# A helical minibinder against a Verrucomicrobiota DUF5666 protein

The starting design is a 63-residue minibinder that lays two helices against a DUF5666 domain-containing protein from Verrucomicrobiota. All structures and effects described here are computational predictions, with no binding measurements behind them.

Target sequence, possibly one domain of the protein: MRFRAPLSLRSLSLLALALCSGLLPAAPHDQVVIPPAKTSIYIGNVTLTPGILKRENATYTTSYHAKVFPYFFYNEEGQLSIDFSDEQLAQLQRGERVPFTGTAKNKDGEDRRIEGHVTASAPGATEGTIKVRIFVTKKIELIFNSTYQFKP

Starting binder sequence: NDEDDELIKRLLREQLPVVMEYDRKMAELKEKGASEEEKQKLYDEYMKIGKIQKKEMDKVLNA

The site centers on the target's largely aromatic stretch P70, Y71, F72, F73 and Y74. Binder helix 1 meets it with L12, Q15, L16, V19 and Y22, and helix 2 with Y43, M47, K51 and K54. Alongside, binder D5, I8, K9 and L12 rest on the target loop carrying Y42 and I43, while binder D4, I8 and L61 reach the target's K139 and I140 patch.

Each variant is built on and compared with the baseline, the best design up to that point.

## Helix 2 and the aromatic stretch

D5L/M57F is predicted to weaken binding relative to the starting design. On helix 2, F57 packs against target Y74 and I140, where methionine only grazes Y74. On helix 1, however, L5 gives up the aspartate's hydrogen bond and packing with target Y42, and neighboring contacts rearrange. Either mutation could be responsible, and neither is kept.

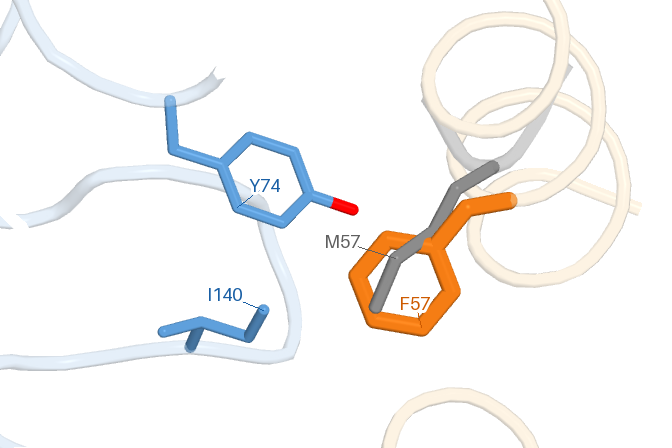
M57F beside target Y74 and I140, with the old side chain in gray, the new one in orange and target residues in blue. Only one of the repeated predictions is pictured each time, with dashes for its possible hydrogen bonds; the description keeps to bonds found in a majority of the models.

Q53M/K59E strengthens predicted binding and becomes the baseline. Binder Q53 hardly reaches target F73, whereas methionine settles against the ring, a good match for a flexible nonpolar side chain. Position 59, also on helix 2, makes no lasting target contact with either charge. The contacts point toward M53, though the mutations are not tested apart.

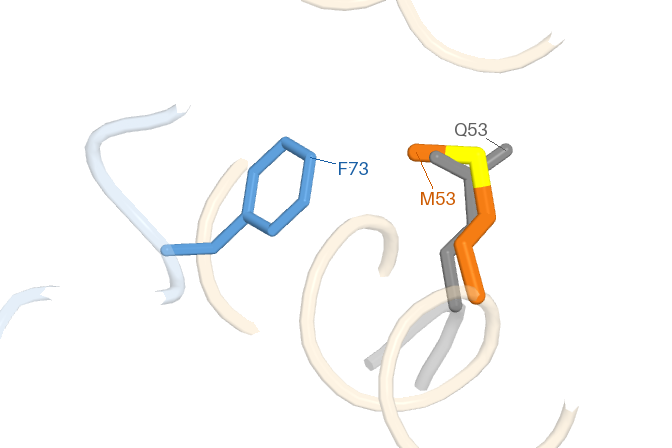
Q53M next to target F73.

With Y46L, binding is expected to weaken. Tyrosine and leucine both only brush target F72 from helix 2, so the local contacts explain little. Binder L12 does lose its packing on target I43, which may mean that the tyrosine helps position the two helices.

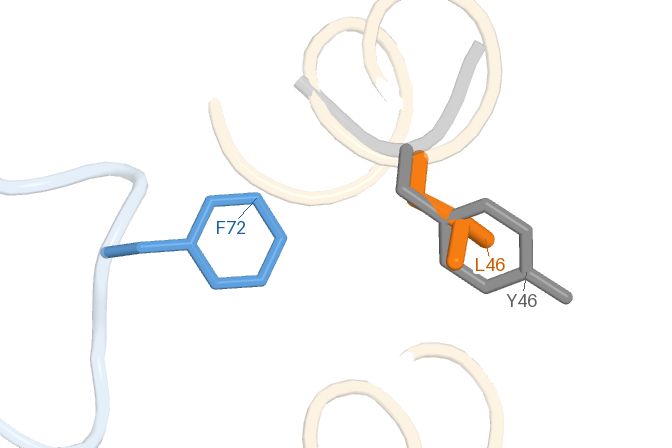
Y46L near target F72.

## Helix 1 along target Y42 and Y71

Q15W is predicted to weaken binding sharply. Binder Q15 lies against target Y71 and F73 and hydrogen-bonds to target Y74, but with tryptophan the binder cannot be placed reliably. The bulky indole probably does not fit among these rings as the slim amide does.

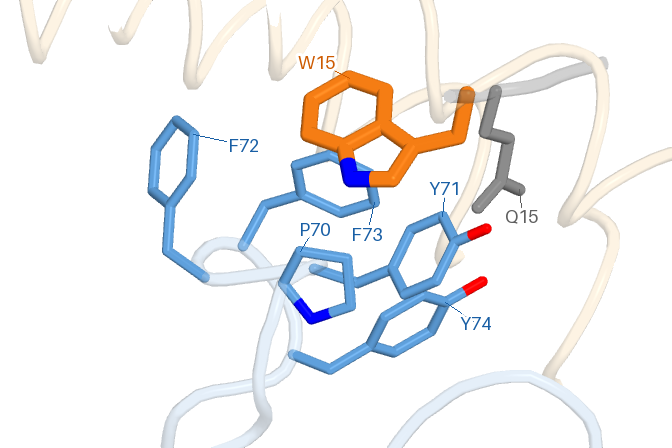
Q15W laid onto the baseline pose, with target P70, Y71, F72, F73 and Y74.

Modelled binding weakens with I8L/L16A. Binder I8 touches both target Y42 and I140, while the differently branched leucine keeps only I140. Position 16 is in marginal contact before and after. Binder D5 and L12 also let go of target Y42 and I43, respectively, suggesting a looser hold on that loop despite a new hydrogen bond from binder R13.

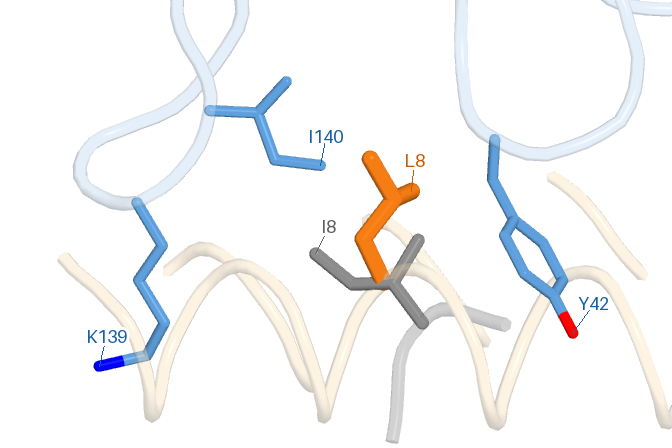
I8L with target Y42, K139 and I140.

L12V greatly weakens predicted binding. Leucine here spans target Y42, I43 and Y71, with a backbone hydrogen bond to Y71 as well. Valine, a carbon shorter, merely skims Y71, and binder D5 and I8 lose contacts too. Leucine's reach appears to seat this end of the helix.

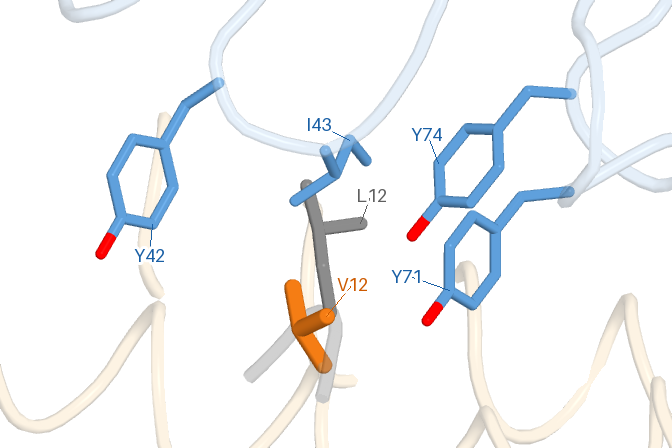
L12V among target Y42, I43, Y71 and Y74.

At the same position, L12Q is predicted to weaken binding. Glutamine retains only a faint contact with target Y71, and the binder shifts so that its L11 takes up target Y42 and Y71 while its D4 and D5 disengage. Length alone seems insufficient, as a polar amide is a poor substitute on this hydrophobic surface.

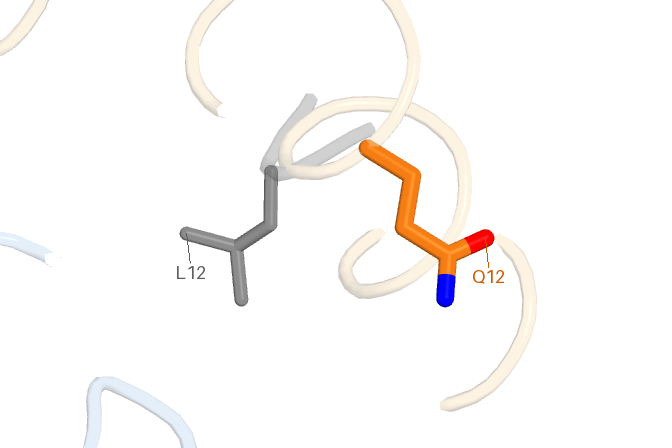
L12Q, with the baseline binder laid onto the variant's pose.

Computed binding weakens with Q15I. Isoleucine preserves the packing against target Y71 and F73, but its side chain cannot hydrogen-bond to target Y74, and binder L12 slips off target I43. The polar tip of glutamine likely matters even in these aromatic surroundings.

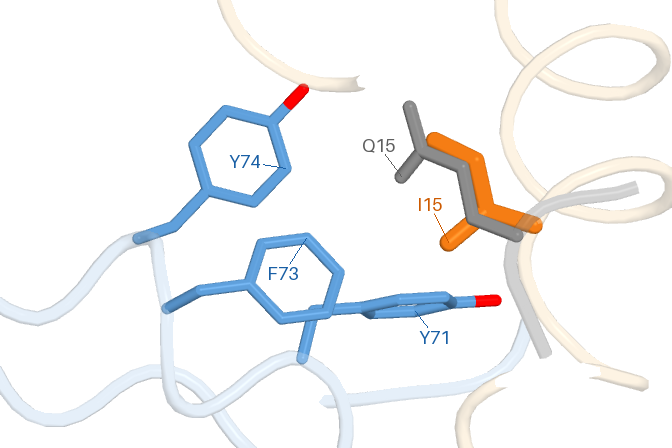
Q15I facing target Y71, F73 and Y74.

## Target F73 and the Y42 loop

M47L leaves predicted binding about the same and is not carried forward. Leucine covers target F72 and F73 from helix 2, as methionine does, so either nonpolar side chain seems adequate. At target Y42, binder R13 gains a hydrogen bond while binder D5 and I8 lose contact, suggesting that this ring can change partners at little cost.

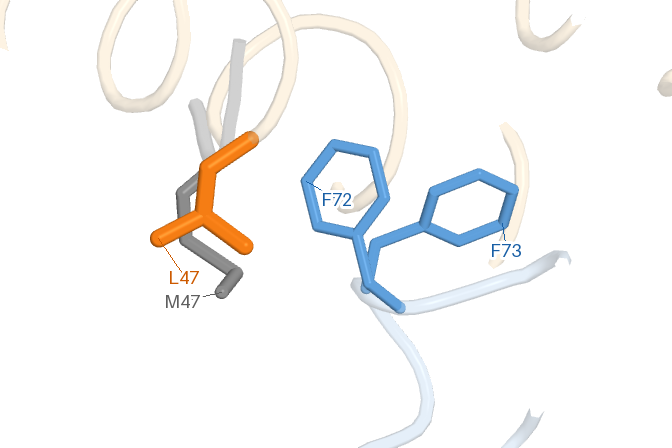
M47L against target F72 and F73.

L12I/R13D is expected to weaken binding. Isoleucine still meets target I43 and Y71, but loses target Y42 and the backbone hydrogen bond to Y71. Aspartate at 13 drops the arginine's light contacts with target I43 and Y71. The result fits a preference for leucine's shape at 12, although the charge reversal may contribute.

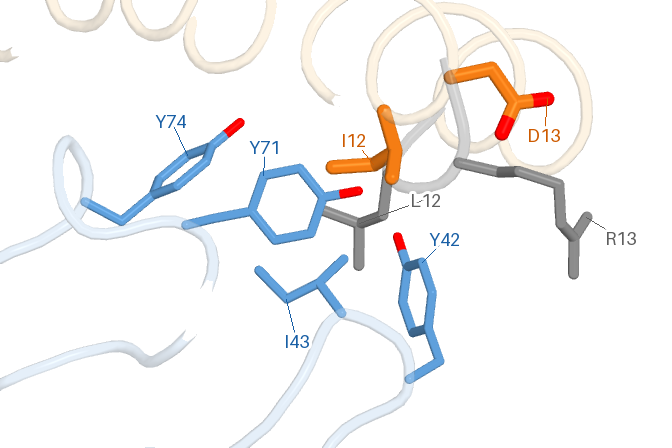
L12I/R13D with target Y42, I43, Y71 and Y74.

For G50R, the prediction is much weaker binding. The glycine on helix 2 sits at the edge of contact with target F73, and the arginine variant has no dependable pose. A plausible reason is the cost of bringing a charged group against this nonpolar surface.

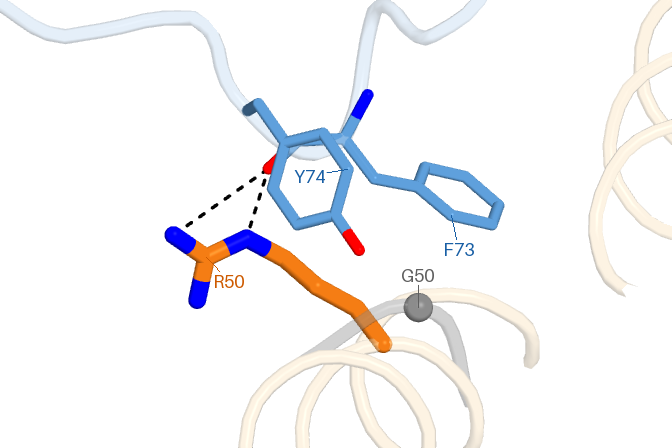
G50R near target F73 and Y74.

K9I/P17A weakens modelled binding. The long lysine side chain at 9 lies on target Y42, whereas the shorter isoleucine finds no stable partner. Binder D4 and D5 also come away from target K139 and Y42, respectively. Position 17 stays off the target, so K9I is the more direct suspect, but an effect of alanine on helix 1 cannot be excluded.

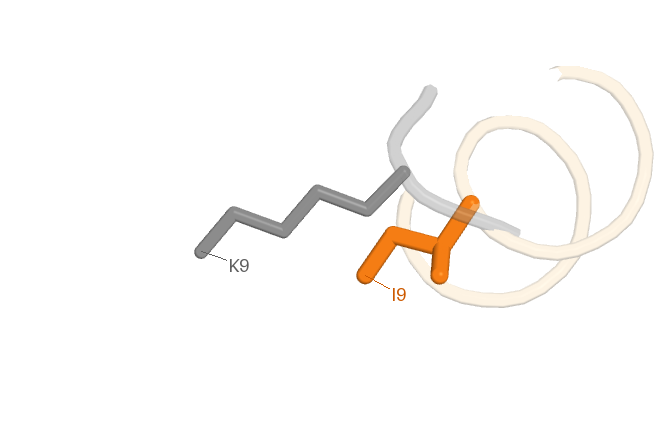
K9I, with the baseline binder superimposed on the variant's pose.

D5F/K54Y is predicted to weaken binding substantially. F5 loses the aspartate's hydrogen bond and packing with target Y42. Y54 still rests on target Y74 but, being neutral, forfeits the lysine's salt bridge to target E110, and binder M53 leaves target F73. The lost polar pairings may both matter, though their shares cannot be separated.

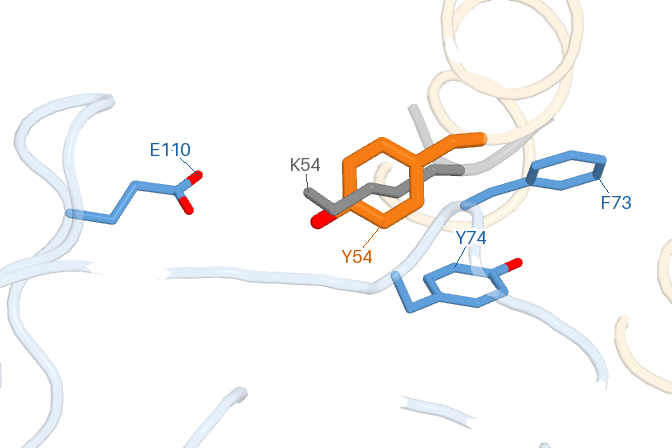
K54Y with target F73, Y74 and E110.

G50F is predicted to strengthen binding, and it joins Q53M/K59E in the baseline. Where glycine offers no side chain, phenylalanine packs against both target F72 and F73. Set beside G50R, this suggests there is room for a large residue if its chemistry suits the rings. Elsewhere, binder M57 meets target Y74, binder V60 gains a backbone hydrogen bond to target K139, and binder R13 replaces D5 and I8 at target Y42.

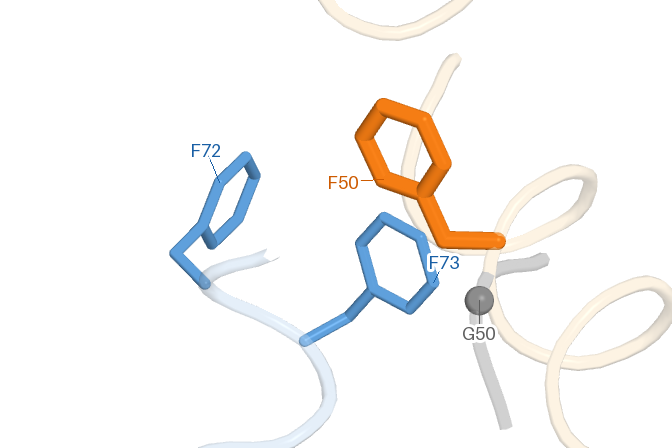
G50F beside target F72 and F73.

## Helix 1 near target P70

V19I makes no clear difference to predicted binding, so the baseline stands. Valine touches target P70 and F73, and the larger isoleucine adds target Y71 and F72. Earlier in the helix, some contacts form while others go, including the backbone hydrogen bond between binder L12 and target Y71. The gains and losses may cancel.

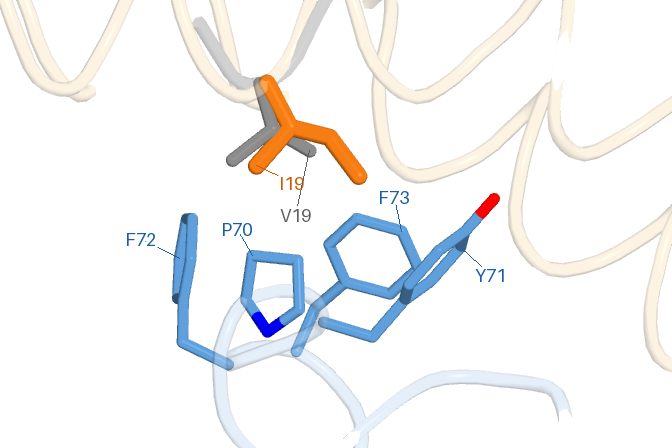
V19I with target P70, Y71, F72 and F73.

P17K/V19I strengthens computed binding, and both mutations are kept. I19 adds target Y71 to valine's contacts with P70 and F73, while neither proline nor lysine at 17 engages the target. Binder L12 gains packing on target Y42, and binder M47 and K54 gain contacts with target F73, though a few others lapse. Since V19I alone is neutral, P17K appears to matter, by itself or with I19. Replacing proline restores a backbone NH and may let helix 1 sit more regularly.

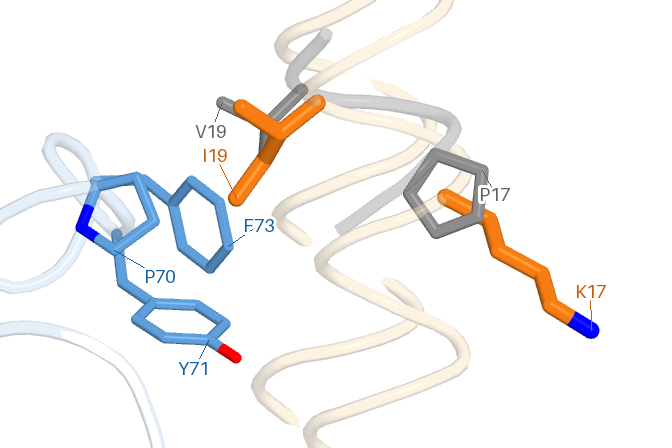
P17K/V19I with target P70, Y71 and F73.

## The whole interface

The best design carries P17K/V19I/G50F/Q53M/K59E. Its interface is modelled with confidence, and it is predicted to bind far more strongly than the starting design.

Final binder sequence: NDEDDELIKRLLREQLKVIMEYDRKMAELKEKGASEEEKQKLYDEYMKIFKIMKKEMDEVLNA

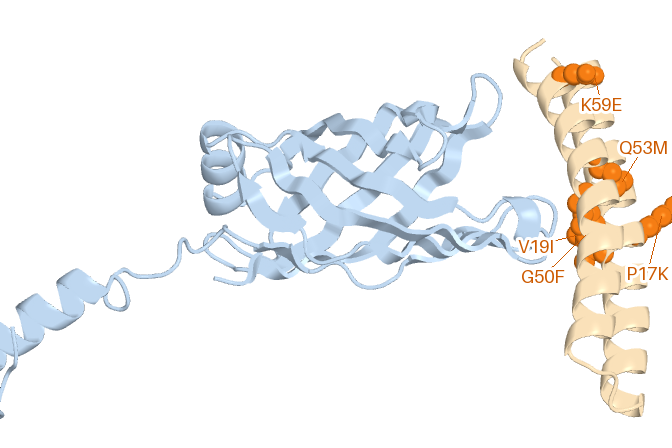
The final complex, with the target in pale blue, the binder in pale orange and side chains that differ from the start as orange spheres.

The predictions favor a binder that covers the target's P70 to Y74 stretch with nonpolar side chains from both helices. That means phenylalanine at binder position 50, methionine or leucine at 47, valine or isoleucine at 19, and probably methionine at 53. On helix 1, they favor leucine at 12 to bridge target Y42 and Y71, and glutamine at 15 to combine ring packing with a hydrogen bond to target Y74. Binder Y46 is worth keeping, and lysine is preferred to proline at 17, at least alongside I19.

The changes to avoid are shorter, beta-branched or polar residues at 12, bulky or purely nonpolar ones at 15, and arginine at 50. Evidence from paired mutations also argues, less firmly, against making binder D5, K9 or K54 aliphatic or aromatic.